Researcher: The target is a DUF1737 domain-containing protein from Geobacter.

Target sequence: MYRTILCSTGNPDHGQYVAVSPSAVAKVKSIEDAVTACREYISEWDLGGGNWCGDAGKVFLSDKLVARIAYNGKVLQEQ

Starting antibody Fv: VH: QVQLQESGPGLVAPSQSLSITCTVSGFSLTSSVVNWVRQPPGKGLEWLGMILFNGGTTYNSALKSRLSISKDNSKSQVFLKMNSLHTDDTARYYCARLLLLWLDYWGQGTTLTVSS VL: DIVLTQSPASLSASVGETVTITCRASGNLSLRLAWYQQKQGKSPQLLVYYISTLEDGVPSRFSGSGSGTQYSLKINSLQPEDFGSYYCQHLRNQVVTFGGGTKLEIK

A model of the two together, with the target as the first chain:
């Protein structure tokens, strides 16, 4: 079971200095489902790329970081 | 370890106001969203509203004029107030945590009876 | 706001049977559909999310499917613990909508 971090960072360019969405951890069965969770979260909270920083989109398997989901949904493999 | 628990008055007369408290543990209200849902006896679930991590609220449009949701982050409590009660407001009232788009943890609910 | 219409409203079935419950939406839900199970006298519990993903601990005899405006929950080989009520749910723009529910009773 994968865990995907869903959170946001405030974007000072838009007057936001704290998170603009509630934090969550999505438990999913695949990296494809992690991408889905990130896309739906970004859409629901109307996040911009400047809000998708820090821990946002990190994907863990058995507590190891294995990937990160970019704002555009691209999977960035962990090395 | 995530837990939500509702407490309320049980029995209230028509035209009075309801106040129900949801006490949470195992998560922080400063980073989470809590919803209120009710269920009349033998009927389905009716969403009432939610309160966001930042204190913003949304309500069921049909009930919005009578509802108020607030919270106290330091006490881990969310409050539901409903004015101008009628017997149709008799129901079990639940609070539930929103995870992403879903209600993953629910309280046991507390029963409100509105009786003349 | 999206309206969710469940059918049937009630259903009687025997242990070992396979049943299907449907949820019809007034508009396209994308992936934003969940199913909840509520056993008699208990709180609802999340069962399926993202149309077809099972919550932890949910038996594989449950399966969700659908797209657009038509969605289904299928229960293969019913067990005694599966009887209760089932609700579909959608969320968009911070508004939660439930279907009217389906009561599944032992025959």
């Amino acid at each position: 079971m994968y865990r995907t971090i869903l959170c946001s960072t405030g974007n000072p360019d838009h007057g936001q200095y704290v998170a603009v969405s509630p934090s969550a951890v999505a438990k999913v069965k695949s990296i494809e489902d992690a991408v889905t969770a990130c896309r739906e979260y970004i859409s629901e909270w109307d996040l911009g790329g400047g809000n998708w920083c820090g821990d946002a989109g990190k994907v863990f398997l058995s507590d190891k970081l294995v990937a990160r989901i970019a704002y555009n949904g691209k999977v960035l493999q962990e090395q | 370890q995530v837990q939500l628990q509702e407490s309320g008055p049980g029995l209230v007369a028509p035209s009075q106001s309801l106040s129900i408290t949801c006490t949470v543990s195992g998560f922080s209200l400063t980073s989470s969203v809590v919803n209120w849902v009710r269920q009349p006896p033998g009927k389905g679930l009716e969403w009432l509203g939610m309160i966001l991590f930042n204190g913003g609220t949304t309500y069921n449009s049909a009930l919005k004029s009578r509802l108020s949701i607030s919270k106290d982050n330091s006490k881990s409590q969310v409050f539901l107030k409903m004015n101008s009660l009628h017997t149709d407001d008799t129901a079990r009232y639940y609070c539930a945590r929103l995870l992403l788009l879903w209600l993953d943890y629910w309280g046991q609910g507390t029963t409100l009876t509105v009786s003349s | 706001d999206i309206v969710l219409t469940q059918s049937p409203a009630s259903l009687s079935a025997s242990v070992g049977e396979t049943v299907t419950i449907t949820c019809r939406a007034s508009g396209n839900l994308s992936l934003r559909l969940a199913w909840y199970q509520q056993k008699q006298g208990k709180s609802p519990q999340l069962l399926v999310y993202y149309i077809s993903t099972l919550e932890d601990g949910v038996p594989s005899r449950f399966s969700g499917s659908g797209s657009g405006t038509q969605y289904s929950l299928k229960i293969n080989s019913l067990q005694p613990e599966d009887f209760g009520s089932y609700y579909c749910q959608h969320l968009r723009n911070q508004v939660v909508t439930f279907g009217g529910g389906t009561k599944l009773e032992i025959k």

Modeller: All structures and outcomes here are computed by a structural model, so they are plausible predictions that no measurement has confirmed.

Researcher: Numbering each chain sequentially, what does heavy-chain L101F do? Leu101, in CDR-H3, rests against the target's Glu44.

Modeller: Predicted affinity increases, and this variant becomes the reference. Phe101 keeps that contact and also reaches the target's Glu40, as light-chain Ser30 now packs there too. The broader ring probably covers more of this helix surface.

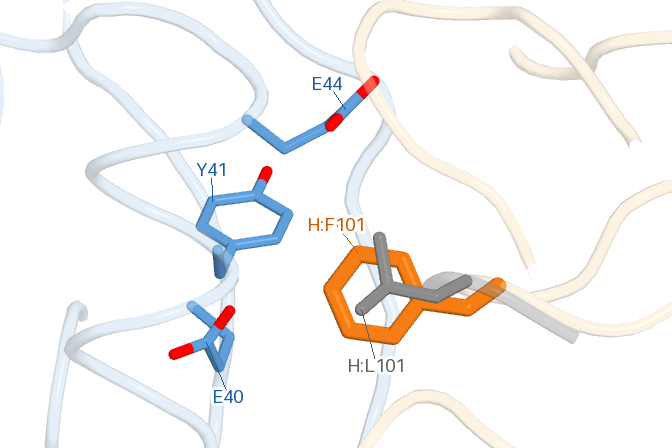
Heavy-chain L101F beside target Glu40, Tyr41 and Glu44, with the old side chain gray, the new one orange and target residues blue. The close-ups each come from a single predicted structure, whose polar contacts are dashed; the text counts only contacts that most of the models share.

Researcher: Light-chain Arg32, in CDR-L1, forms salt bridges with the target's Glu40 and Glu44 and hydrogen-bonds to the Glu40 backbone. What about R32Y?

Modeller: Predicted affinity decreases sharply, so Arg32 stays. The model cannot place this variant on the target with confidence, leaving no new contacts to interpret. A rigid, bulky ring may fit poorly where a flexible side chain lay.

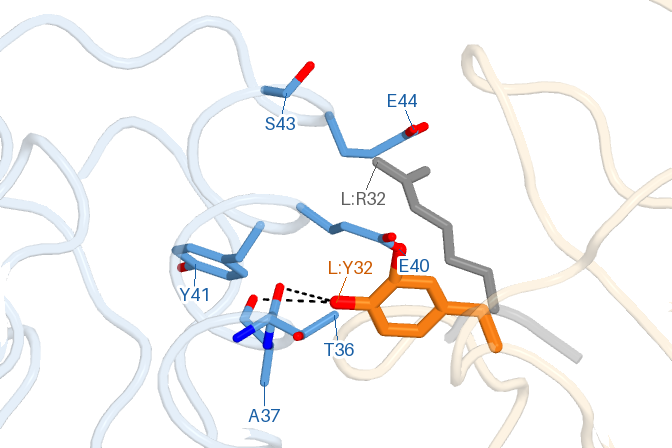
Light-chain R32Y, with target residues including Glu40, Ser43 and Glu44.

Researcher: And light-chain S52Y, in CDR-L2? Ser52 hydrogen-bonds with the target's Lys29.

Modeller: There is a large increase in predicted affinity, and Tyr52 joins the reference. It lies against the target's Met1, Val28 and Lys29 and hydrogen-bonds to Asp33 and the Lys29 backbone. Neighbouring light-chain Thr53 gains contact with target Met1 and a hydrogen bond to the Lys27 backbone. Tyrosine's combination of ring and polar tip apparently outweighs the losses: light-chain Asp56 gives up its salt bridge to target Lys27, and heavy-chain Leu100 leaves target Ala26.

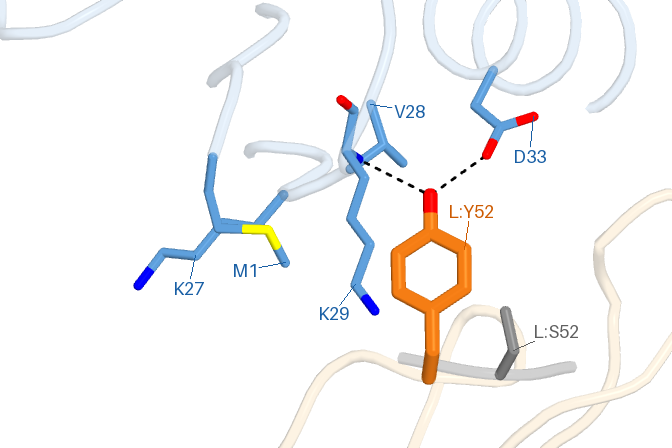
Light-chain S52Y amid target Met1, Lys27, Val28, Lys29 and Asp33.

Researcher: What happens with light-chain R32Q, at the arginine that pairs with target Glu40 and Glu44?

Modeller: Predicted affinity is essentially unchanged, and the reference keeps Arg32. Gln32 still packs against Glu40, though the salt bridges are gone. That suggests a fairly long, flexible polar side chain can serve here without a positive charge.

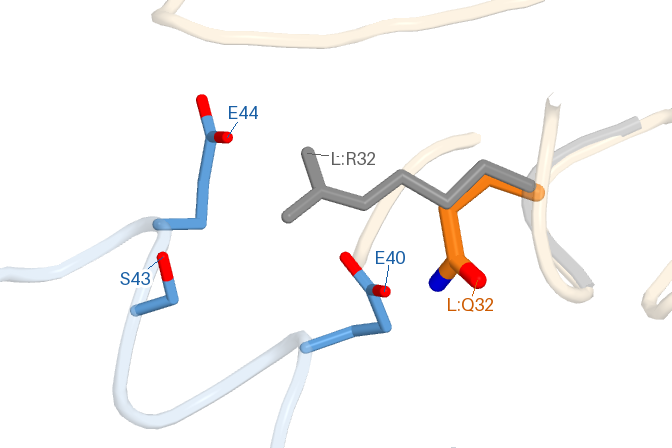
Light-chain R32Q near target Glu40, Ser43 and Glu44.

Researcher: Light-chain Ser30, in CDR-L1, touches the target's Glu40 and hydrogen-bonds to it. How does S30G fare?

Modeller: It increases predicted affinity and is carried forward. Gly30 only grazes Glu40, so the contacts do not explain the gain. Glycine might let the loop settle more comfortably, but that is conjecture.

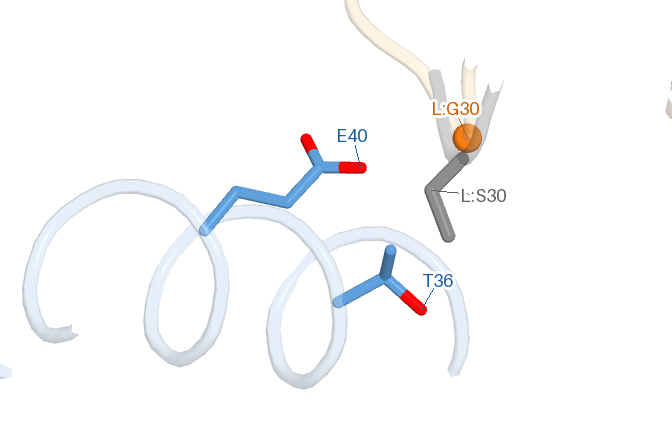
Light-chain S30G with target Thr36 and Glu40.

Researcher: In this reference, light-chain Arg32 leans on target Glu40 and forms a salt bridge with Glu44. What does R32E do?

Modeller: Predicted affinity decreases steeply, and the replacement is dropped. Glu32 still touches Glu40, but brings its negative charge close to both target glutamates. Since the similarly sized glutamine was tolerated, repulsion is the likely cause. A new contact between heavy-chain Leu99 and target Ala24 does not compensate.

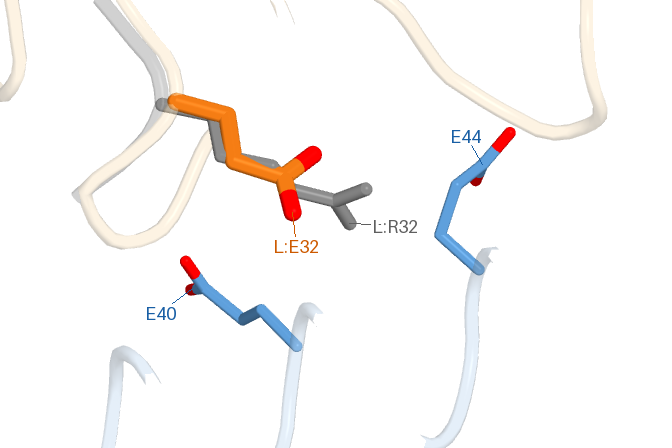
Light-chain R32E next to target Glu40 and Glu44.

Researcher: What of light-chain Q94R, in CDR-L3? Gln94 hydrogen-bonds through its backbone to the target's Glu44.

Modeller: Predicted affinity holds about level, so Gln94 remains. Arg94 preserves the backbone bond and adds contact with the target's Trp45, but forms no salt bridge. A bond made by the main chain probably depends little on which side chain is attached.

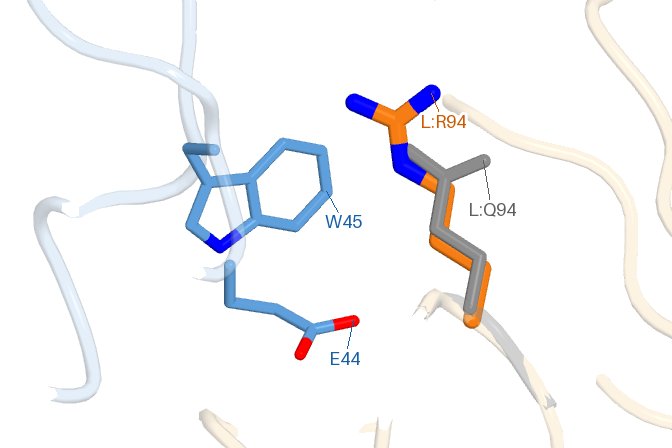
Light-chain Q94R alongside target Glu44 and Trp45.

Researcher: Heavy-chain Leu52, in CDR-H2, sits against the target's Trp45. How about L52N?

Modeller: No real change in predicted affinity follows, and the reference retains Leu52. The polar Asn52 hardly reaches Trp45, which implies that this particular hydrophobic contact contributes little.

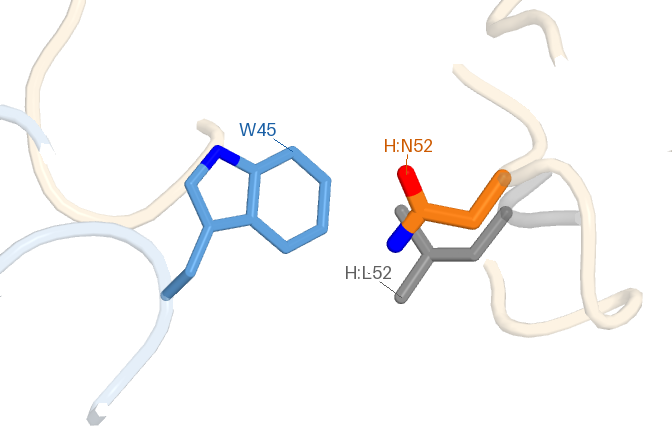
Heavy-chain L52N near target Trp45.

Researcher: And heavy-chain L103F? Leu103 belongs to CDR-H3 and has no consistent contact with the target.

Modeller: Predicted affinity stays much the same, so Leu103 is kept. Phe103 makes no lasting contact either, although heavy-chain Val33 now meets target Trp45. The added bulk is presumably too far from the target to matter.

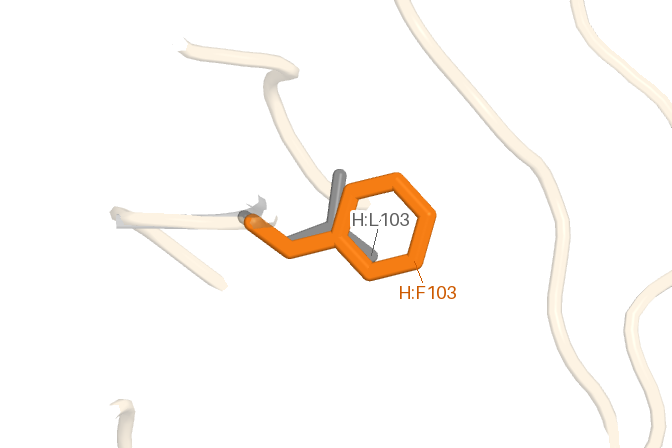
Heavy-chain L103F, with no target residue close enough to be drawn.

Researcher: Light-chain Tyr52 packs against target Met1, Val28 and Lys29, with hydrogen bonds to Asp33 and the Lys29 backbone. What does Y52F do?

Modeller: The variant shows a large decrease in predicted affinity and is set aside. Phe52 touches only Lys29, having lost the hydrogen bonds and the contacts with Met1 and Val28. Phenylalanine lacks just the hydroxyl, so that group probably both bonds to the target and holds the ring in place.

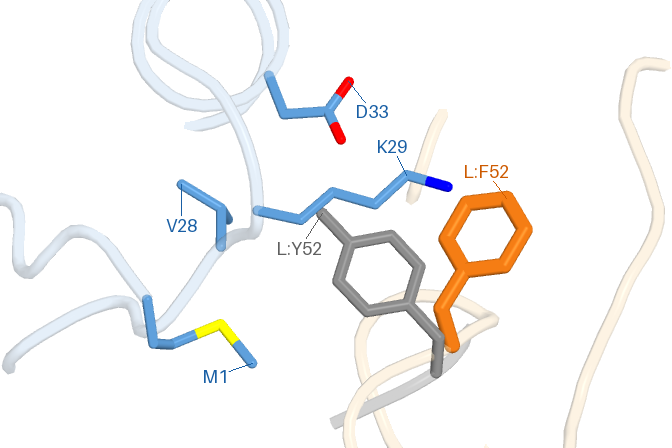
Light-chain Y52F among target Met1, Val28, Lys29 and Asp33.

Researcher: What about light-chain Y52G, replacing the same tyrosine that spans target Met1, Val28, Lys29 and Asp33?

Modeller: Here too predicted affinity decreases greatly, and Tyr52 stays. Gly52 has no stable contact with the target, and light-chain Thr53 loses touch with Met1. With no side chain, the loop seems to lose its hold on this patch.

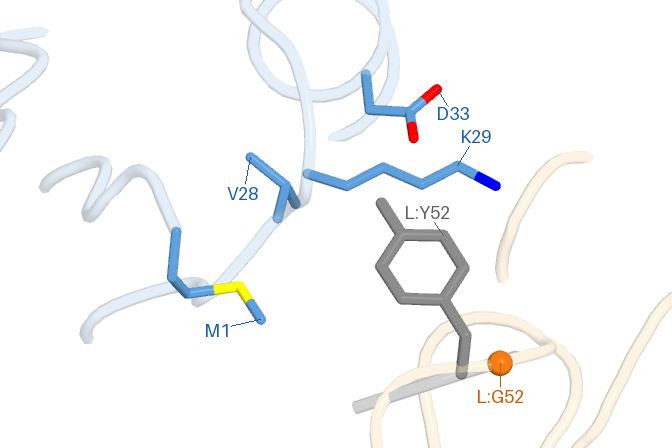
Light-chain Y52G with target Met1, Val28, Lys29 and Asp33.

Researcher: The backbone of light-chain Asn93, in CDR-L3, hydrogen-bonds to target Glu44. How does N93D compare?

Modeller: Predicted affinity barely moves, and the reference is unchanged. Asp93 maintains the backbone bond while placing a negative charge near Glu44. That looks less costly than at light-chain position 32, perhaps because the contact here runs through the main chain.

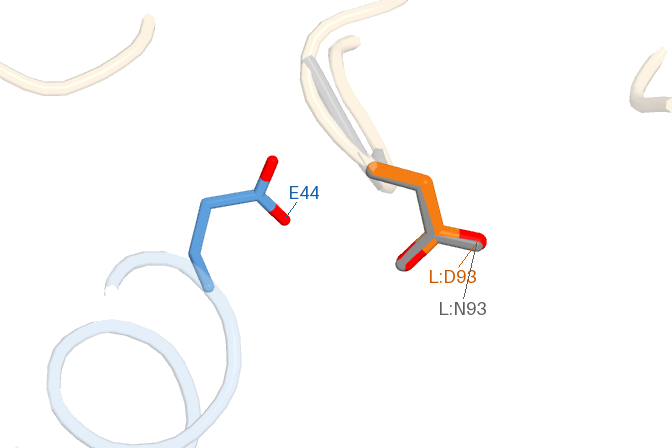
Light-chain N93D beside target Glu44.

Researcher: And light-chain R32S, where the arginine packs against target Glu40 and pairs with Glu44?

Modeller: Predicted affinity decreases, so Arg32 is retained. Ser32 scarcely brushes Glu40. Contacts appear elsewhere, from heavy-chain Leu98 to target Trp45, heavy-chain Leu99 to target Ala24 and light-chain Thr53 to target Lys27, without making up the loss. Serine is likely too short to supply the packing that arginine and glutamine provide.

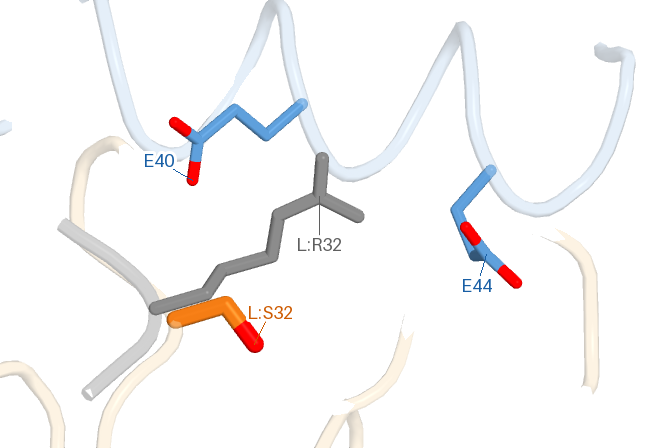
Light-chain R32S near target Glu40 and Glu44.

Researcher: What does light-chain Y52N give, in place of tyrosine's packing on target Met1, Val28 and Lys29 and its bonds to Lys29 and Asp33?

Modeller: A decrease in predicted affinity, though milder than with phenylalanine or glycine, and Tyr52 remains. Asn52 touches Lys29 and hydrogen-bonds to it through its own backbone, while heavy-chain Leu100 regains target Ala26. Keeping a polar link may soften the loss, but asparagine does not reach Met1, Val28 or Asp33.

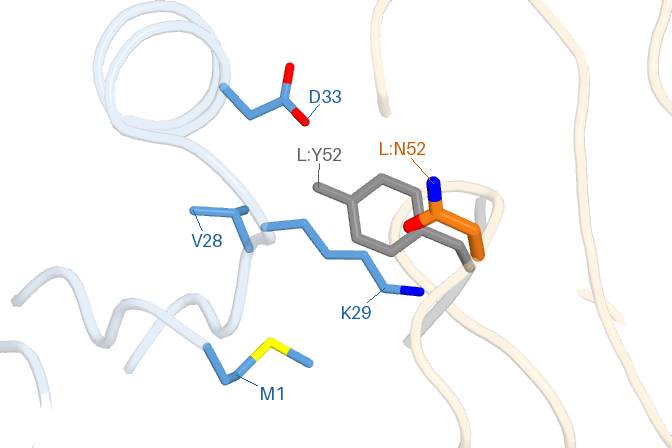
Light-chain Y52N amid target Met1, Val28, Lys29 and Asp33.

Researcher: Heavy-chain Phe101 now lies against target Glu40, Tyr41 and Glu44. What about F101Y?

Modeller: Predicted affinity is about equal, and Phe101 stays. Tyr101 keeps the Glu44 contact and hydrogen-bonds to the Tyr41 backbone, but no longer packs on Glu40 or Tyr41. The new bond and the lost packing may roughly cancel.

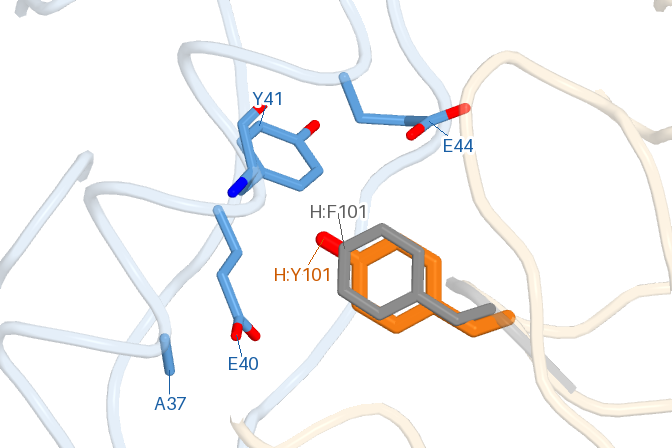
Heavy-chain F101Y with target Ala37, Glu40, Tyr41 and Glu44.

Researcher: Which design is best overall?

Modeller: The reference carrying heavy-chain L101F and light-chain S52Y and S30G. Its predicted affinity is far higher than the starting design's, and its interface is modelled with confidence.

Its sequence is: VH: QVQLQESGPGLVAPSQSLSITCTVSGFSLTSSVVNWVRQPPGKGLEWLGMILFNGGTTYNSALKSRLSISKDNSKSQVFLKMNSLHTDDTARYYCARLLLFWLDYWGQGTTLTVSS VL: DIVLTQSPASLSASVGETVTITCRASGNLGLRLAWYQQKQGKSPQLLVYYIYTLEDGVPSRFSGSGSGTQYSLKINSLQPEDFGSYYCQHLRNQVVTFGGGTKLEIK

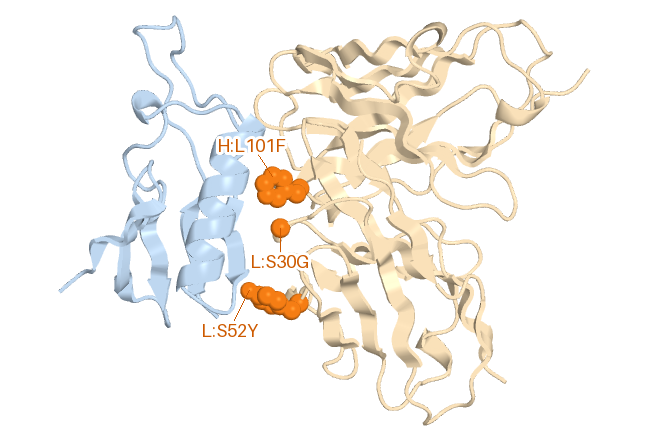
The whole final complex, with the target pale blue, the binder pale orange and side chains that differ from the start as orange spheres.

Researcher: What does this target want from a binder?

Modeller: The predictions favor tyrosine at light-chain 52, offering both a ring and a hydroxyl to the target's patch of Met1, Val28, Lys29 and Asp33. Against the acidic helix face bearing target Glu40 and Glu44, they favor an aromatic ring at heavy-chain 101 and a long, flexible polar side chain, arginine or glutamine, at light-chain 32. Glycine is preferred to serine at light-chain 30.

Light-chain 93 and 94 grip target Glu44 through their backbones and tolerate the replacements tried, as do heavy-chain 52 and 103. Heavy-chain Phe53 and Leu100 and light-chain Leu31, Tyr50, Thr53 and Leu91 also line the modelled interface, but their preferences are untested.

The changes to avoid, by these predictions, are a negative charge, a bulky ring or a short side chain at light-chain 32, and shrinking light-chain Tyr52 or removing its hydroxyl.